Researcher: The target is a GIY-YIG domain-containing protein from Eubacteriales, possibly a single domain of it: MFNKIIDKIKGAGVLSLSLEEASKKASTSMGCYKLYLDGVKYVGRAENGLRKEFDRLYNLKGRTLAEKEIKANRDKISVSFVILPTKEKCREIEMKWINQLKPEWNKLKM

The starting nanobody, numbered sequentially along its chain, is: QVQLVESGGGLVQAGGSLRLSCAASGSIFRIQLMGWYRQAPGKERELVAAINKKIDDTYYADSVKGRFTISRDNAKNTVYLQMNSLKPEDTAVYYCAAVSQFSPYAYWGQGTQVTVSS

The predicted pose of the binder on its target:
Amino acid sequence: MFNKIIDKIKGAGVLSLSLEEASKKASTSMGCYKLYLDGVKYVGRAENGLRKEFDRLYNLKGRTLAEKEIKANRDKISVSFVILPTKEKCREIEMKWINQLKPEWNKLKM
Amino acid sequence: QVQLVESGGGLVQAGGSLRLSCAASGSIFRIQLMGWYRQAPGKERELVAAINKKIDDTYYADSVKGRFTISRDNAKNTVYLQMNSLKPEDTAVYYCAAVSQFSPYAYWGQGTQVTVSS
């Protein structure tokens, strides 16, 4: 019973990927992304490719306050992303989402 | 796999209009971004316009802003490029492209010729 429900959720494309899954399976195109941990905690852009960015995020050393949060929670974070055609669009959409969502981890200084 | 078929190209006088269509078929449910590239003789292929269907966001190259409009018909799985105020510099083969969330990531059409005479 539970396995069928879980499989439907995973197979339907409704669920966001885990950060680990995204580091392996996400598009290699550029775009923007959201990190979820009980809501949207972080918004970023992947000008050099979404999969590469998720791999970087999964393996952070944790130098900044935001990175420490991502590192500490890397196995609990899920992601969603959009594919964008230019770096300029990535910057534009990232700014729009940060202004709209005001994600907690984007506010962390350094 | 995804197939993209362009139509609507042709010969038009400067100042005229054309509407390009790109019909997508196959495993299209993972396609997030669709758009148009063009390639003129002796030039590199350039991005003209794109639409992300997940967020309904559009992009236009500076050279076509205000003259070209990208739109989509979700029921027909078709993307359109309305090209107004055409200039000889718009002469090129126009290619439809689609980008998937997952592998395979990119698909291309065969192209449609647009020729703008002065």
């Amino acid at each position: 019973m539970f396995n069928k429900i879980i499989d439907k959720i995973k197979g339907a494309g409704v669920l966001s990927l885990s950060l680990e899954e995204a580091s392996k399976k996400a598009s290699t195109s550029m775009g923007c992304y959201k990190l979820y941990l009980d809501g949207v905690k972080y918004v970023g852009r992947a000008e050099n490719g979404l999969r590469k960015e998720f791999d970087r995020l999964y393996n952070l050393k944790g130098r900044t306050l935001a990175e420490k949060e991502i590192k500490a929670n890397r196995d609990k974070i899920s992601v969603s992303f959009v594919i964008l055609p230019t770096k300029e669009k990535c910057r534009e959409i990232e700014m729009k989402w940060i202004n709209q969502l005001k994600p907690e981890w984007n506010k962390l200084k350094m | 796999q995804v197939q993209l078929v362009e139509s609507g190209g042709g010969l038009v006088q400067a100042g005229g209009s054309l509407r390009l269509s790109c019909a997508a078929s196959g495993s299209i449910f993972r396609i997030q971004l669709m758009g148009w590239y063009r390639q003129a003789p002796g030039k590199e292929r350039e991005l003209v316009a794109a639409i992300n269907k997940k967020i309904d966001d559009t992009y236009y190259a500076d050279s076509v802003k205000g003259r070209f409009t990208i739109s989509r018909d979700n029921a027909k799985n078709t993307v359109y490029l309305q090209m107004n105020s055409l200039k000889p510099e718009d002469t090129a083969v126009y290619y439809c492209a689609a980008v998937s969330q997952f592998s395979p990531y990119a698909y291309w059409g065969q192209g449609t010729q647009v020729t703008v005479s002065s």

Modeller: None of these binders has been made or tested; all structures and binding effects are predictions.

Researcher: In CDR2, D57 forms a salt bridge with the target's K89, and Y59 rests against its P85, T86 and K89. Does D57I+Y59I cost us any predicted binding?

Modeller: Yes, a great deal, and no reliable pose emerges. Losing the charge pair and the aromatic ring together may be too much, though their effects can't be separated.

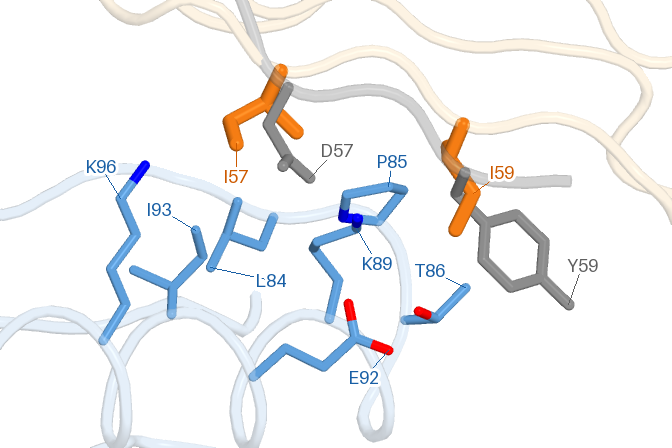
D57I+Y59I near target P85, T86 and K89, with old side chains gray, new ones orange and target residues blue. These views use one predicted model apiece and draw its polar contacts as dashes; the discussion ignores those that don't recur across predictions.

Researcher: Q32 in CDR1 hydrogen-bonds to the target backbone at F81 and I83 and touches V82 and I83. Is Q32W predicted to improve on the running best?

Modeller: No, it is a large step backward, with no trustworthy placement. Tryptophan probably can't reproduce the amide's bonds to that strand.

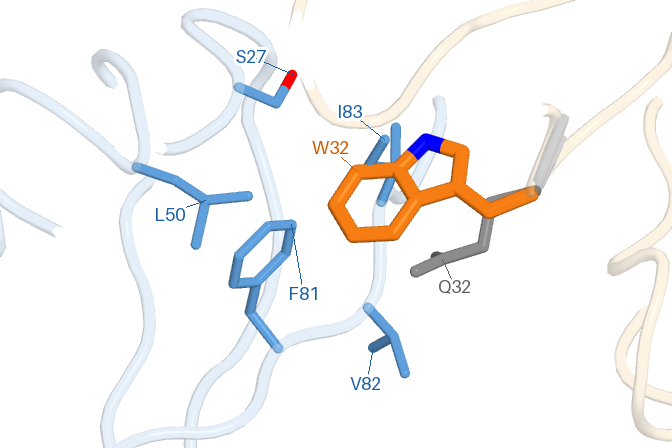
Q32W laid onto the earlier pose, beside target F81, V82 and I83.

Researcher: K54 in CDR2 bonds to the backbone of target F81 and contacts V82, while P104 in CDR3 has no steady partner. Does K54L+P104S enhance modelled binding?

Modeller: Yes, and this becomes the running best. L54 meets target G13 and V14, and S104 makes a backbone hydrogen bond to T28. Binder Q101 also reaches L15, and S103 gains a backbone bond to S27. Replacing proline may free CDR3 to pair with that loop, though either mutation could be responsible.

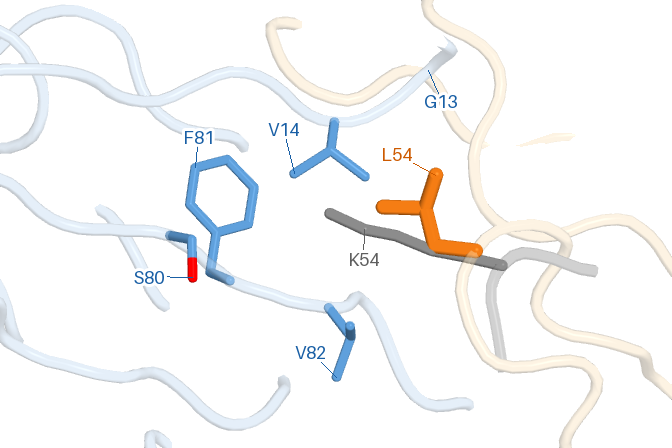
K54L beside target G13, V14, F81 and V82.

Researcher: N52 in CDR2 bonds to the backbone of target I83. Q101 in CDR3 touches L15 and F81 and pairs backbones with S27. Should we expect looser binding after N52Q+Q101S?

Modeller: No, tighter, so both carry forward. Q52 keeps the I83 bond, and S101 keeps S27 and F81, while L54 loses target G13. These contacts don't explain the gain.

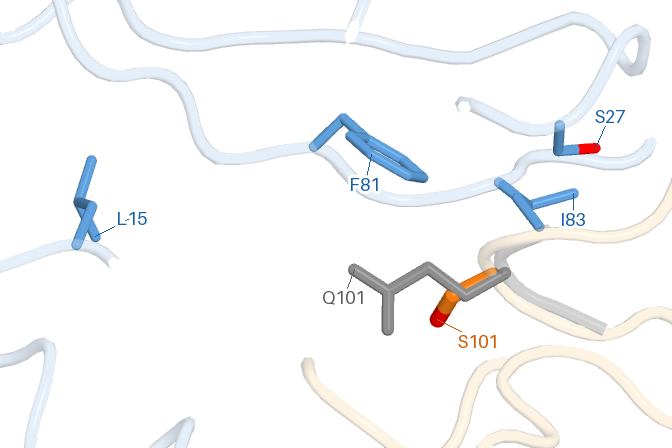
Q101S among target L15, S27, F81 and I83.

Researcher: D57 pairs with target K89 but sits near the like-charged E92, and S103 only grazes S27, T28 and R51. Would D57F+S103H be worth keeping?

Modeller: No, predicted binding declines. F57 lies against target L84, P85, K89 and I93, and H103 makes a backbone bond to S27. However, the salt bridge goes, along with binder T58's bond to K89 and I55's contact with I93. The new packing may not repay those losses.

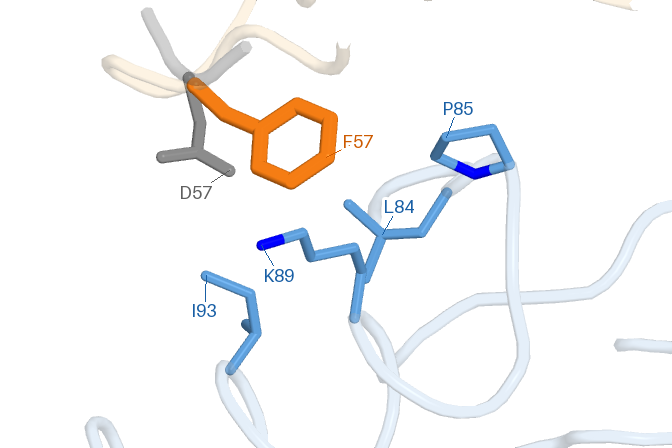
D57F beside target L84, P85, K89 and I93.

Researcher: I55 in CDR2 nestles against target V82 and I93. Does I55V cost us anything?

Modeller: Yes, the predicted loss is large. Valine keeps V82 but misses I93, which suggests isoleucine's extra carbon is needed to span this hydrophobic patch.

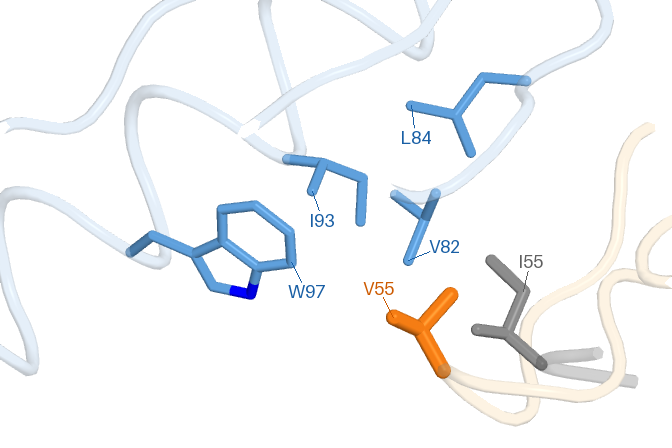
I55V near target V82, L84, I93 and W97.

Researcher: F29 in CDR1 makes no lasting contact. S104 has a backbone bond to target T28 and a hydrogen bond to R51. Is F29Y+S104R a predicted improvement?

Modeller: No, it is roughly equal, so the running best stands. Y29 finds no partner either. R104 keeps the T28 bond and leans on T28 and R51, but repulsion between the arginines may cancel that added packing.

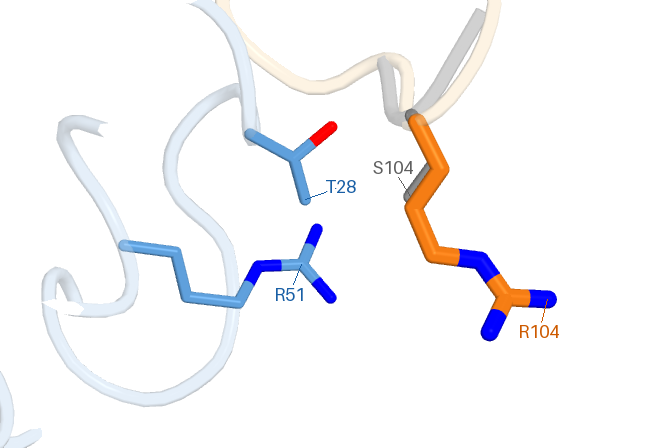
S104R beside target T28 and R51.

Researcher: V99 in CDR3 sits against target I83. Is computed binding enhanced by V99K?

Modeller: Yes, and it joins the running best. K99 still contacts I83, presumably through its hydrocarbon stem. No salt bridge appears, so the reason for the gain is unclear.

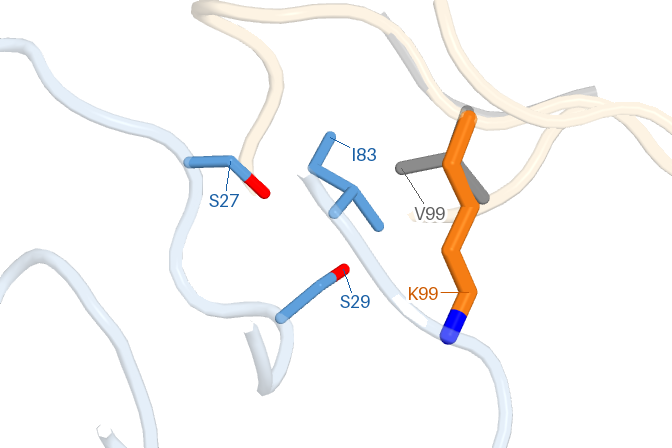
V99K near target S27, S29 and I83.

Researcher: Q32 bonds to the target strand at F81 and I83, and F102 in CDR3 contacts L17, K25 and F81. Will the target be bound less tightly after Q32N+F102Y?

Modeller: Yes, less tightly in the prediction. N32 leaves the strand and only brushes G13 and V14. Y102 keeps F81 and bonds to the L15 backbone, while binder K99 loses I83 and S104 loses its T28 bond. Asparagine may be too short, but this pair alone can't establish that.

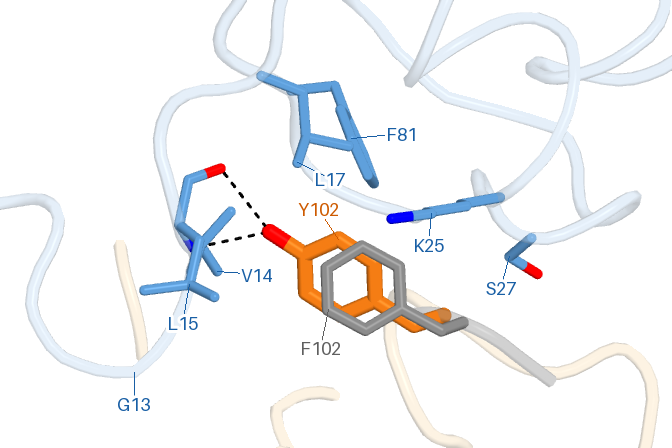
F102Y among target L15, L17, K25 and F81.

Researcher: Q52 touches target V82 and bonds to the I83 backbone, while S100 in CDR3 skims S27 and I83. Would Q52L+S100Y be worth adopting?

Modeller: No, predicted binding falls sharply, and the pose is uncertain. Leucine has no side-chain group for that bond, and tyrosine may crowd position 100. Either could account for it.

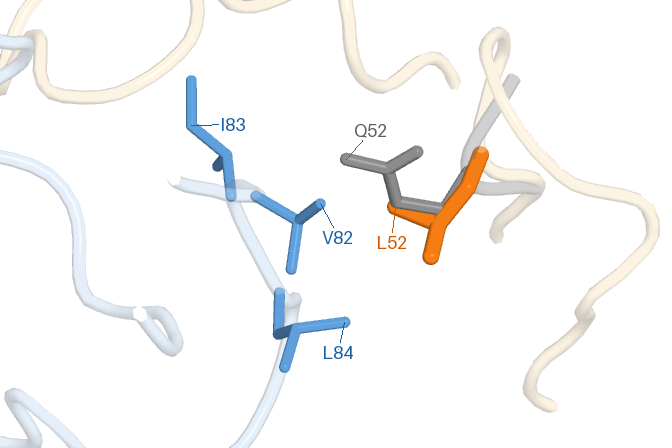
Q52L laid onto the earlier pose, beside target V82, I83 and L84.

Researcher: Y59 covers target P85, T86 and K89, and S101 contacts S27 and F81. Is there a binding cost to Y59N+S101N?

Modeller: Yes, some binding is predicted to be lost. N59 keeps P85 and K89 but drops T86. N101 retains the backbone pairing with S27 and trades F81 for V14. Thinner packing at either site could be the cause.

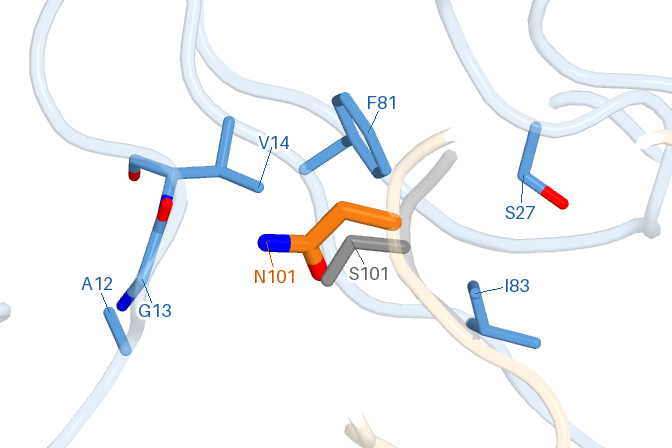
S101N near target V14, S27 and F81.

Researcher: F29 has no steady hold on the target. Does F29I improve on the running best?

Modeller: No, the two are predicted to be about level. I29 makes no stable contact either, so this position probably contributes little directly.

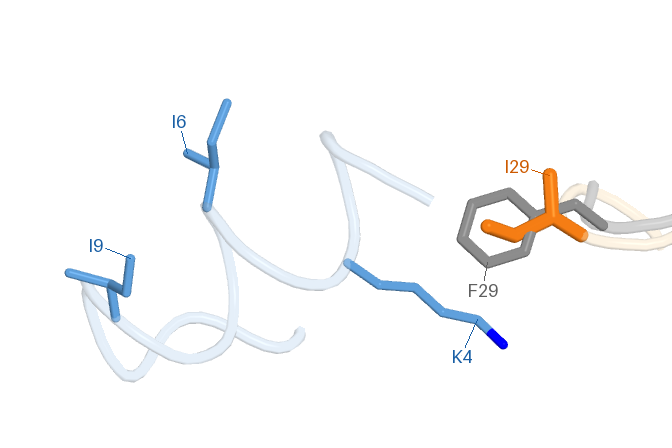
F29I with target K4, I6 and I9.

Researcher: F102 rests on target L17, K25 and F81. Does F102Y alone enhance binding?

Modeller: No, predicted binding is essentially unaltered, and we keep phenylalanine. Y102 holds L17 and F81, though not K25, so either ring seems to serve. That points to Q32N as the likelier cause of the earlier pair's decline.

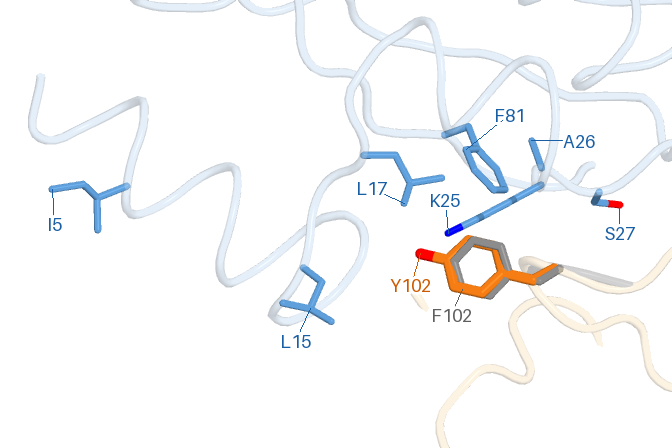
F102Y beside target L17, K25 and F81.

Researcher: I55 still spans target V82 and I93. With K99 now present, is looser binding expected after I55V?

Modeller: Yes, looser. V55 makes only glancing contact with V82 and W97, while binder Q52 loses V82 and Y59 loses K89. The shorter side chain seems to unsettle its neighbours too.

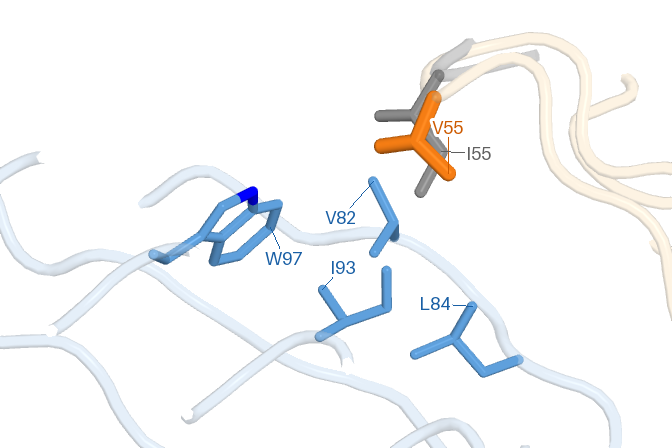
I55V with target V82, L84, I93 and W97.

Researcher: L54 now lies against target V82. Would L54P be worth keeping?

Modeller: No, modelled binding drops steeply. P54 scarcely reaches A12 and V82, and binder Q52 loses V82 as well. Proline's rigid backbone may distort CDR2.

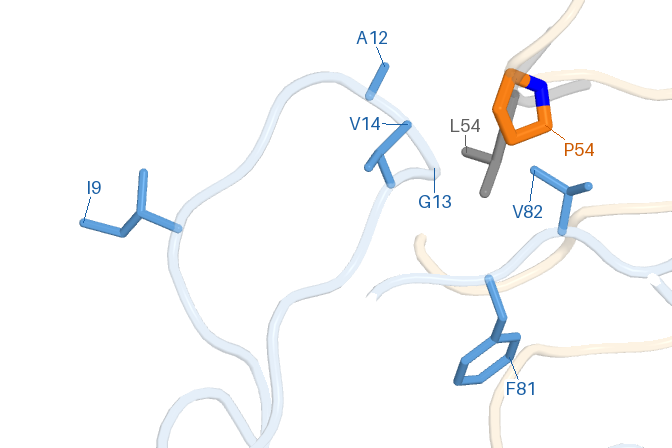
L54P near target A12, G13, V14 and V82.

Researcher: R30 in CDR1 just brushes target F2, and S101 pairs with S27 and touches F81. Does R30I+S101Q cost us anything?

Modeller: Yes, predicted binding weakens. I30 has no steady partner. Q101 regains L15, and binder L54 picks up G13 and V14, but F102 exchanges L17 for L15 and S104 loses its bonds to T28 and R51. Glutamine may displace CDR3, though R30I could also contribute.

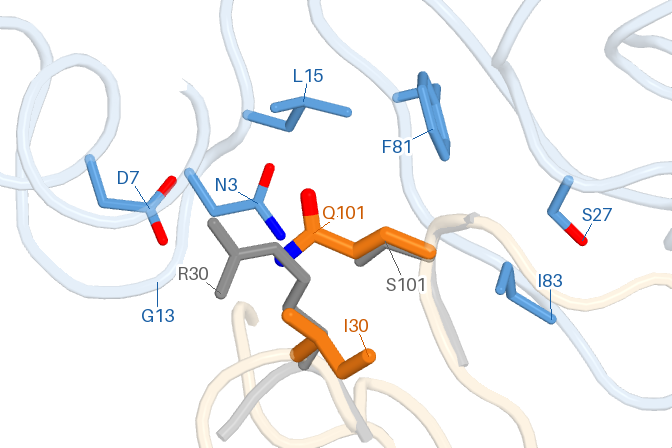
R30I+S101Q with target N3, D7, L15, S27 and F81.

Researcher: S100 lightly touches target S27 and I83, and F102 contacts L17, K25 and F81. Is S100L+F102Y predicted to beat the running best?

Modeller: No, it is far behind. L100 gains no real contact, and Y102 meets I5, L15, L17 and F81. Binder T58 and S103 lose their backbone bonds to K89 and S27. Since F102Y alone is neutral, the bulkier residue at 100 is the likely cause.

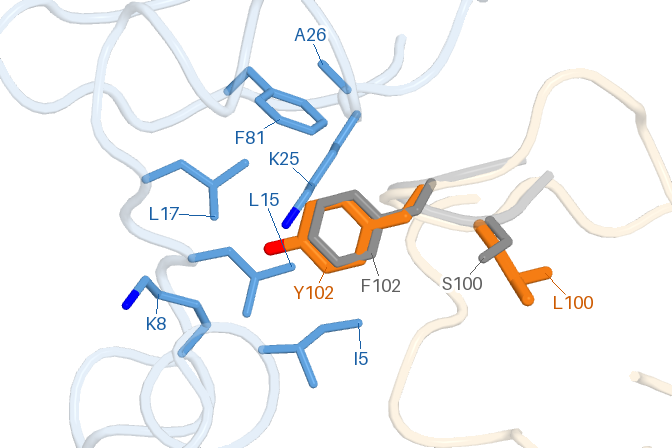
S100L+F102Y near target I5, L15, L17 and F81.

Researcher: F29 has no regular partner, and D57 holds its salt bridge to target K89. Is binding enhanced by F29W+D57S?

Modeller: No, it is greatly diminished in the prediction, and the pose shifts. W29 makes no steady contact, and S57 only skirts L84, K89 and I93. Position 29 tolerates other changes, so I suspect the lost salt bridge, although tryptophan isn't tried alone.

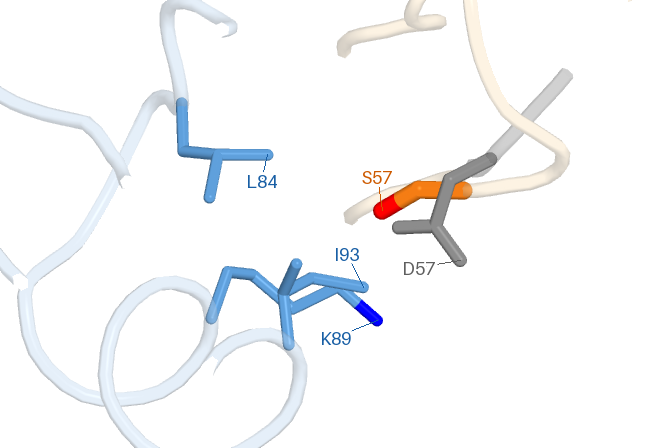
D57S beside target L84, K89 and I93.

Researcher: Which design comes out best overall?

Modeller: N52Q+K54L+V99K+Q101S+P104S, which has a confidently modelled interface and is predicted to bind far better than the start: QVQLVESGGGLVQAGGSLRLSCAASGSIFRIQLMGWYRQAPGKERELVAAIQKLIDDTYYADSVKGRFTISRDNAKNTVYLQMNSLKPEDTAVYYCAAKSSFSSYAYWGQGTQVTVSS

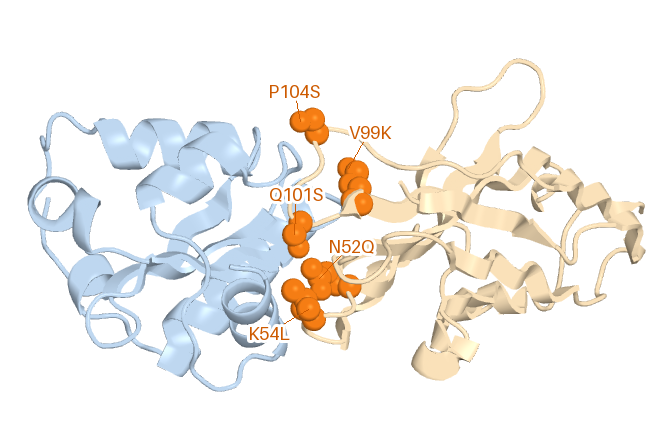
The final complex, with the target pale blue, the binder pale orange and side chains that differ from the start as orange spheres.

Researcher: What does this target want from a binder?

Modeller: The predictions favor amides that reach the backbone of its F81–I83 strand: glutamine at binder position 32, and glutamine or asparagine at 52. Around them they favor nonpolar packing, with L54 on target V82, I55 bridging V82 and I93, L33 and A50 at P85, and Y59 across P85, T86 and K89. Aspartate at 57 appears to suit target K89. Every mutant replacing it fares worse, though each carries a second mutation.

In CDR3, they favor lysine over valine at 99 against target I83, and an aromatic ring at 102 against L17 and F81. Serines at 101, 103 and 104 go with backbone bonds to target S27 and T28. The predictions argue against shortening I55, putting proline at 54 or tryptophan at 32, and probably against shortening Q32 or adding bulk at 100.